Scientist: The target is a winged helix-turn-helix transcriptional regulator from Micrococcales: MRKAVAKTIDSCTLEVAMAVLGGIWKLTILKHLLAETRRFGELGRLMPNITPRMLSRQLRELEEDGIVVRKVYHQVPPKVEYSVSGFARTLAPLVSDIERWGESYRTEFAAEPETGPGADPETGPAADPRTTLGTAPPAPGTAAEPAPETSKESKADKID

The starting design is a 65-residue minibinder: QNTVEELLRLLAEYLGWDPGDVLGYVYEYLGDDDDDDITDDDIIYAILKIYEQYEELRRQQRRRQ

Modelled complex:
């Protein structure tokens, strides 16, 4: 595991989780790798906003933390493949739930362009499901967003 | 907008290699320690070393056949 993760091991377990999975790239990488084994070039095309340097760094961090397995093919042409570890398979439902929550956040706080093919007749893409779909108690994430979790600032603790 | 990345794409296409996969090999060569200061010269050097290593591997593989 990385030194940044090791520093959090005795902290709140949410801090440990954010040390391993935090940032704007790692959960999206995991989404793609949970779907299938991917080559580096393929991940880059699936994630066009990440630079190749940053993608390599993210993958190496995930590998060091035991989340991703890297396979290097010493051949011509060269190939590097990435897959989730057996342990990281346990993240599949978490990644799905986080993505769904992120969609709800976007629906609540961003202007949607227009209704699309998947629009709910009563709620539409711009509506928060909480307001029309059976009104479960307000989603905890609406009032307490996990993204402001201080574990990212804990990663910054290694500044010196 | 990286000029070195554009050169890499051209070289990869000339060799018949996927440019994205070559970038993965480059960053594997350069490692993950203190890479905040990776320069274009470091990337160019890594590309040349990787190409040299794989050409040697290809020669060795042919001799085993």
């Amino acid at each position: 595991m990385r030194k940044a993760v090791a520093k959090t091991i005795d902290s709140c377990t949410l801090e440990v989780a954010m040390a391993v999975l935090g940032g704007i790239w790692k959960l999206t990488i995991l989404k793609h790798l949970l779907a299938e084994t991917r080559r580096f070039g393929e991940l880059g095309r699936l994630m066009p906003n990440i630079t190749p340097r940053m993608l390599s760094r993210q993958l190496r961090e995930l590998e060091e933390d035991g989340i991703v397995v890297r396979k290097v093919y010493h051949q011509v042409p060269p190939k590097v493949e990435y897959s989730v570890s057996g342990f990281a398979r346990t993240l599949a439902p978490l990644v799905s739930d986080i993505e769904r929550w992120g969609e709800s956040y976007r629906t609540e706080f961003a202007a949607e362009p227009e209704t699309g093919p998947g629009a709910d007749p009563e709620t539409g893409p711009a509506a928060d499901p909480r307001t029309t779909l059976g009104t479960a108690p307000p989603a905890p994430g609406t009032a307490a967003e996990p993204a402001p979790e201080t574990s990212k600032e804990s990663k910054a603790d290694k500044i010196d | 907008q990286n000029t070195v990345e554009e050169l890499l794409r051209l070289l990869a296409e000339y060799l018949g290699w996927d440019p994205g996969d070559v970038l993965g090999y480059v960053y594997e060569y350069l490692g993950d320690d203190d890479d905040d200061d990776i320069t274009d010269d470091d990337i160019i050097y890594a590309i040349l070393k990787i190409y040299e290593q794989y050409e040697e591997l290809r020669r060795q593989q042919r001799r085993r056949q």

How does it sit?

Colleague: All structures and effects on binding here are computed, not measured. The binder's second helix lies across the site, with Y27 against target P52, R53 and S56, and Y25 against target V72, P78 and V80. Binder W17, Y54 and R58 meet the target's V76–P78 loop, while acidic binder side chains pair with target R39, R45, R57, R60 and R70.

Scientist: Does Q1S+E5K+Y54F increase binding, decrease it or leave it unchanged?

Colleague: It decreases predicted binding. Binder Y54 rests on target V76 and P78, and phenylalanine lacks its hydroxyl; Q1 and E5 hardly engage the target. The new pose is too uncertain to assign blame.

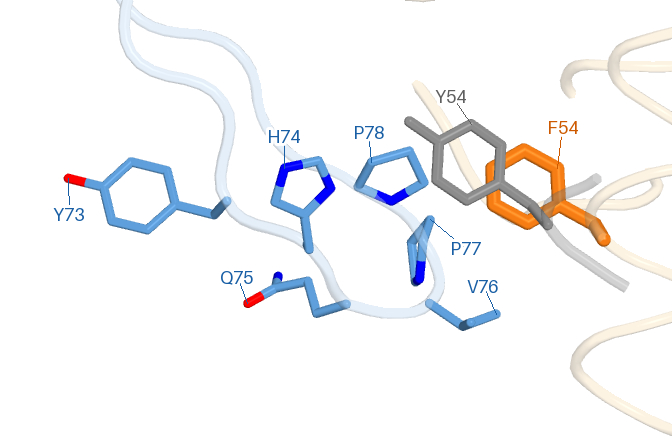
Y54F near target V76 and P78, with the old side chain gray, the new one orange and target residues blue. Only one of the repeated predictions is pictured each time, with dashes for its possible hydrogen bonds; a bond that most other predictions lack is treated as absent in the text.

Scientist: Does W17I+G20D+Y54F make a better or a worse binder?

Colleague: A worse one, as modelled, with no reliable pose. Two of the swaps alter aromatics that meet the target's V76–P78 loop, which may weaken that grip. G20D can't be judged separately.

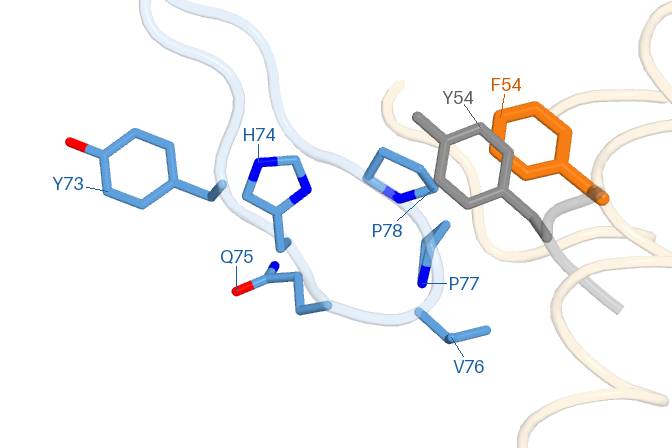
Y54F beside target residues Y73 to P78.

Scientist: Is G20L+Y25M a gain or a loss?

Colleague: A predicted gain, so it becomes the current lead. Binder G20 only grazes the target, whereas leucine reaches target G41 and R45. M25 keeps the tyrosine's contact with target P78 but gives up V72 and V80. Filling space at 20 may explain it, though neither swap is isolated.

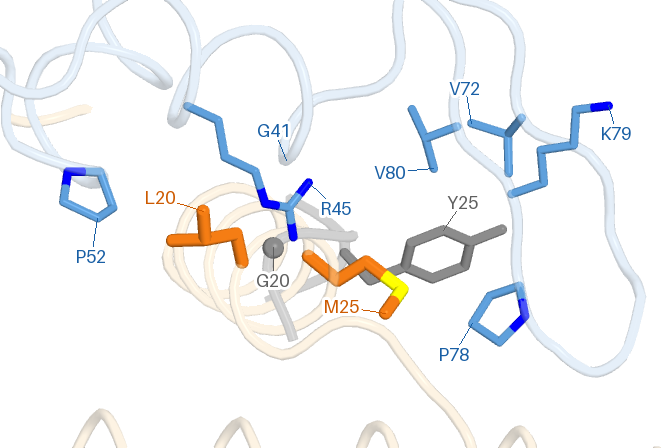
G20L and Y25M near target G41, R45, V72, P78 and V80.

Scientist: How would you classify Q1S+L20D+E28Q?

Colleague: Predicted binding increases, and this is now the current lead. Binder D20 forms a salt bridge with target R45 and a backbone hydrogen bond with G41. Binder D18 switches from target R45 to R39, and D21 trades its bond to target G41 for one to V80's backbone. That network plausibly outweighs the bridge to target R60 lost with E28Q. S1 makes no lasting contact.

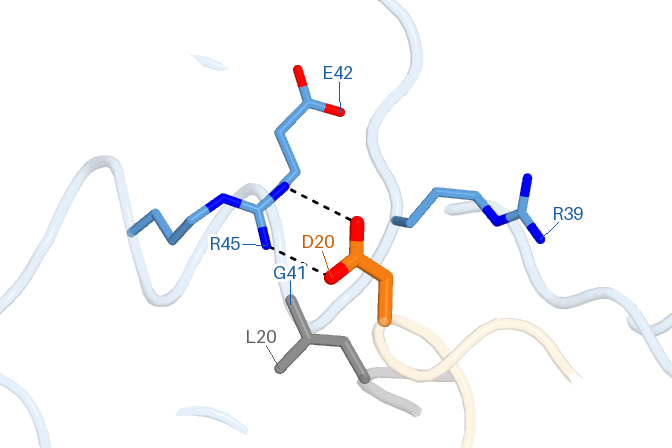
L20D near target R39, G41 and R45, with the old binder laid onto the new pose.

Scientist: Better or worse with W17I+D34S?

Colleague: Worse, by prediction. Binder W17 spans target P77 and P78, but isoleucine reaches only P78. Proline rings stack well against broad aromatic faces, so that loss may outweigh binder S34's new backbone hydrogen bond to target R53.

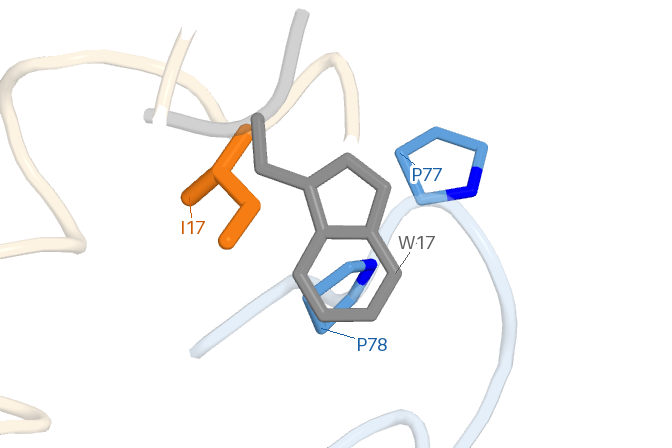
W17I beside target P77 and P78.

Scientist: Would G24L+D32Y+I38E be a gain or a loss?

Colleague: A large predicted loss, without a trustworthy pose. Binder D32 gives up the charge that pairs with target R57, I38 against target R53 turns acidic, and leucine adds bulk at G24, near target F40. Any could be responsible.

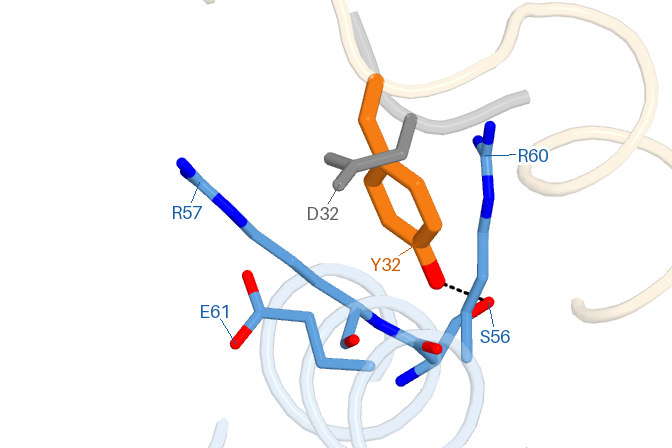
D32Y among target S56, R57, R60 and E61.

Scientist: What does W17Q+D20G do to binding?

Colleague: It decreases sharply in the prediction. Binder Q17 hydrogen-bonds to target R39 and the P78 backbone but loses P77. Glycine at 20 gives up the R45 bridge and G41 bond, and binder D18 and D21 return to their starting partners. The new polar bonds apparently can't compensate.

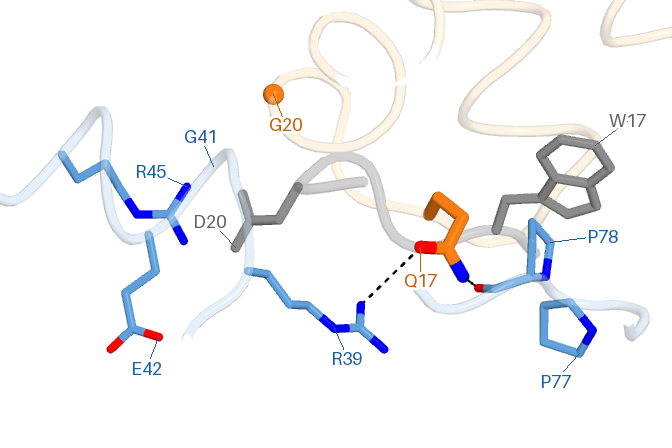
W17Q and D20G near target R39, G41, R45, P77 and P78.

Scientist: Is the binder better or worse with W17I+M25E+G31E?

Colleague: It is expected to be worse. Binder E25 gains a salt bridge with target R70, and E31 leans on R60, but neither 17 nor 25 holds target P78 any longer. Extra charge seems a poor substitute for covering that proline.

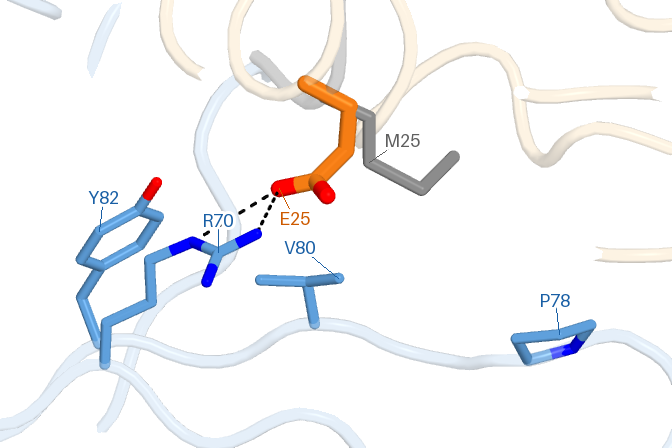
M25E near target R70, P78 and V80.

Scientist: Gain or loss for Q28T+D37P?

Colleague: Neither; predicted binding is comparable, and the current lead stays. Threonine touches target R70 as glutamine does, and binder position 37 only brushes target R53 either way.

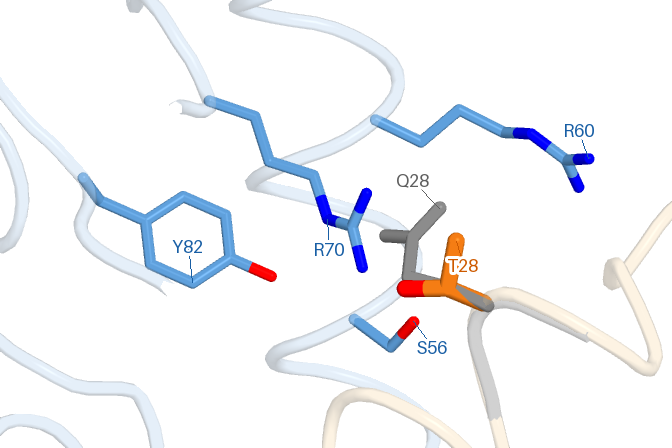
Q28T near target S56, R60 and R70.

Scientist: Which way does W17L+Y27K+R58M move binding?

Colleague: Far down, as computed, and the pose is unresolved. Binder W17 and Y27 both lose rings that lie against target prolines, and R58's contact with target V76 is at stake too. Lysine at 27 may also be repelled by target R53.

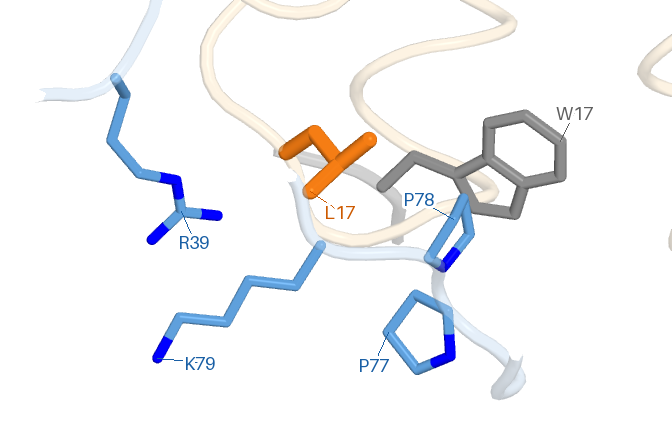
W17L near target P77 and P78, with the variant laid onto the earlier design's pose.

Scientist: Does E5I+G24W+L57F give a better or a worse binder?

Colleague: A much worse one in the model, with no dependable pose. Binder G24 sits by target F40, where tryptophan may not fit. Phenylalanine could also disturb binder L57's fit against target H74, Q75 and V76. E5 is peripheral.

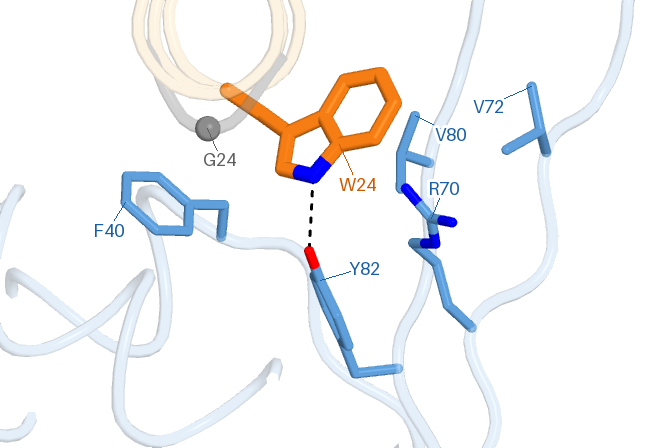
G24W near target F40, R70, V72, V80 and Y82.

Scientist: Would D21E+M25R+R58K be a gain or a loss?

Colleague: A heavy predicted loss, leaving the placement uncertain. Binder D21 links target R39 with the V80 backbone, and glutamate may be too long for that. Arginine replaces M25's nonpolar contact with target P78 and V80 by a positive charge on an already basic surface. R58K alters the contact with target V76.

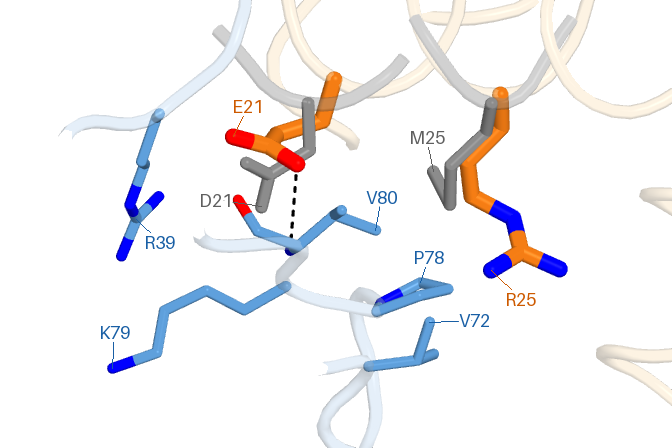
D21E and M25R near target R39, P78, K79 and V80.

Scientist: Classify L15M+D34S+D37P for me.

Colleague: Predicted binding increases, making this the current lead. Binder S34 gains a backbone hydrogen bond to target R53, and D20 now also touches target R39. M15 has no stable contact, and P37 still just skims R53. Proline might stiffen the loop, but the credit can't be divided.

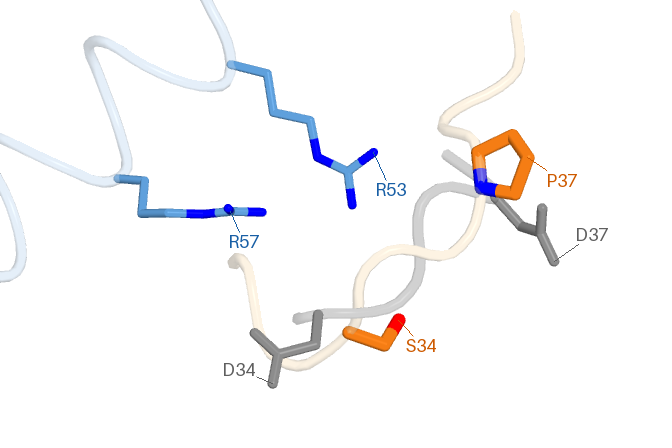
D34S and D37P near target R53 and R57.

Scientist: Better or worse with N2A+T39P+L48E?

Colleague: Worse, the prediction says. None of these binder positions holds the target before or after, so the effect is presumably indirect, perhaps through the fold. Elsewhere, binder Q28 loses its hydrogen bond to target S56, although D32 and S34 gain backbone bonds.

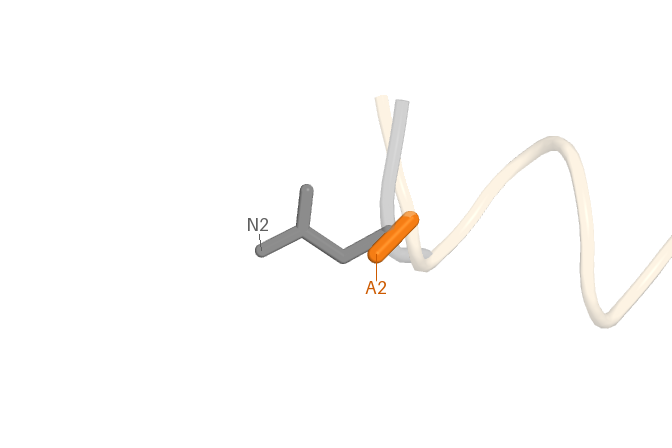
N2A, with the old binder laid onto the new pose and no target residue close enough to draw.

Scientist: And E5K+T39P, gain or loss?

Colleague: A modelled loss. Binder position 5 goes from grazing target P52 to grazing D160, which explains little. T39P is shared with the previous design, as are the shifted bonds at binder D32 and S34, so this proline may reshape the loop unfavorably.

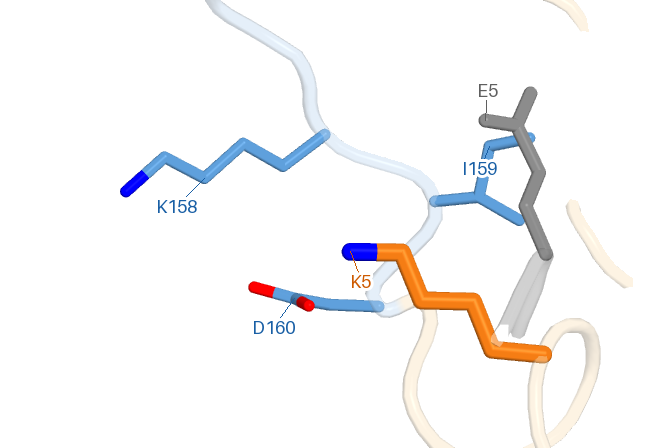
E5K near target K158, I159 and D160, with the old binder laid onto the new pose.

Scientist: What is the effect of W17I+Y54F?

Colleague: A steep decrease in expected binding. Binder Y54 covers target H74, Q75, V76 and P78, while phenylalanine keeps only P78, suggesting the hydroxyl helps seat the ring. I17 loses target P77, and binder Q28 loses its bonds to target S56 and R60.

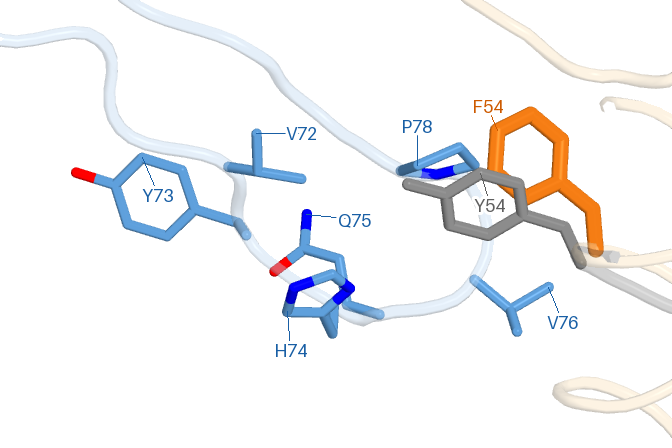
Y54F beside target H74, Q75, V76 and P78.

Scientist: Does W17I+R58K leave a better or a worse binder?

Colleague: A far worse one, as predicted. Binder K58 still touches target V76, but I17 again misses P77, and Q28's hydrogen bonds go too. Every design replacing W17 has fared worse, which implicates the tryptophan, though it never changes alone.

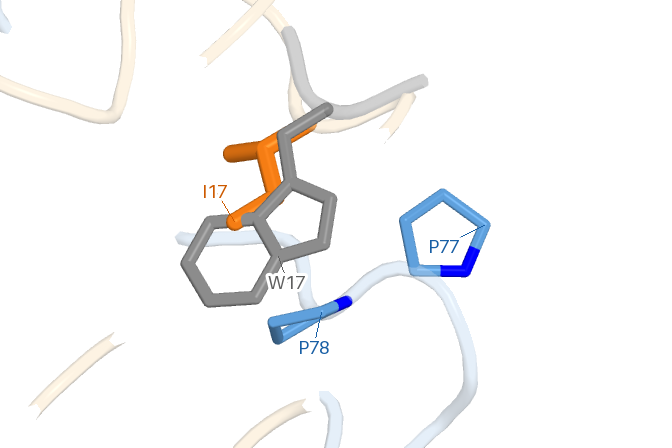
W17I next to target P77 and P78.

Scientist: Is D20P+D21A+D36Q a gain or a loss?

Colleague: A large computed loss, with no convincing pose. It removes the binder acids paired with target R45 and R39, and proline has no backbone NH to offer a hydrogen bond. Binder D36 holds target R53 through a backbone bond, so that swap is harder to read.

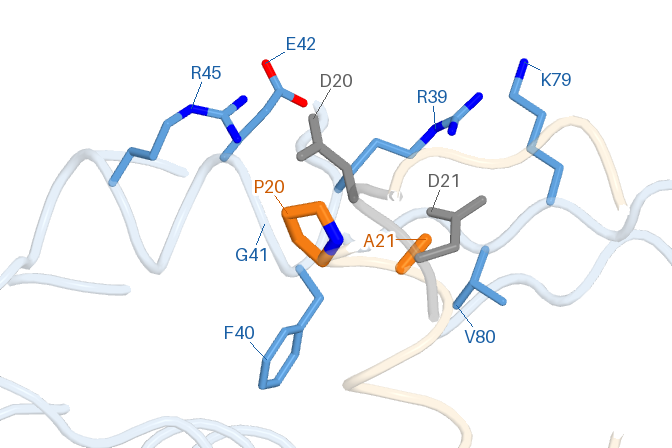
D20P and D21A near target R39, G41, R45 and V80, with the variant laid onto the earlier design's pose.

Scientist: How does D18A+G24A affect binding?

Colleague: Predicted binding falls sharply, and no pose is reliable. Alanine at binder 18 can't form the bridge to target R39. At 24, even a methyl group may crowd target F40: leucine, tryptophan and alanine there all accompany large losses, though always alongside other swaps.

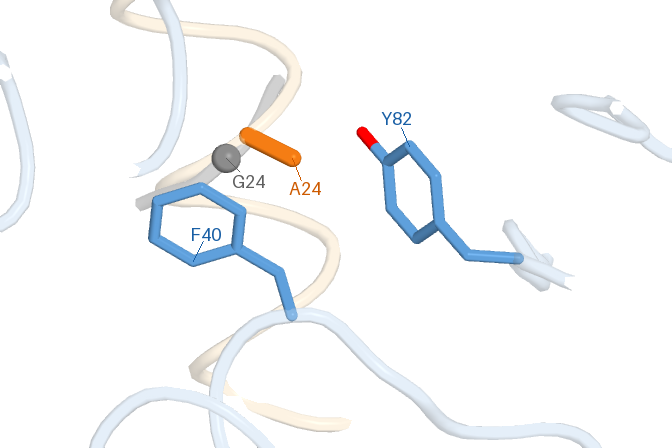
G24A near target F40 and Y82, with the variant laid onto the earlier design's pose.

Scientist: Which design is best overall?

Colleague: The current lead, carrying Q1S+L15M+G20D+Y25M+E28Q+D34S+D37P. It has a confidently modelled interface and far better predicted binding than the start: SNTVEELLRLLAEYMGWDPDDVLGMVYQYLGDDSDDPITDDDIIYAILKIYEQYEELRRQQRRRQ

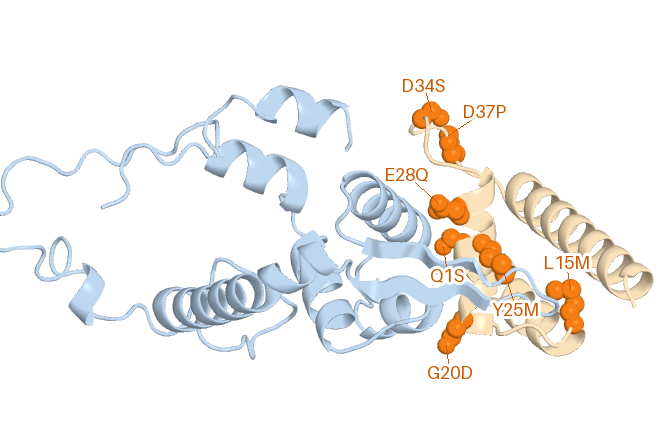
The final complex, target pale blue and binder pale orange, with side chains that differ from the start as orange spheres.

Scientist: So what does this target want from a binder?

Colleague: The predictions favor broad rings and nonpolar cover along the target's H74–V80 stretch: binder W17 on P77 and P78, Y54 with its hydroxyl, and M25, supported by L57 and R58. They favor aspartates at binder 18, 20 and 21 for target R39 and R45, and at 32 and 35 for R57. Binder L23 and Y27 cover target P52, while backbone bonds from S34 and D36 hold R53. Position 28 accepts neutral glutamine or threonine.

Since the swaps come in groups, these preferences are inferences. The predictions argue against shrinking W17, adding any side chain at G24, putting charge at 25 or lysine at 27, stripping the acids from 18, 20 and 21, and placing proline at binder 39.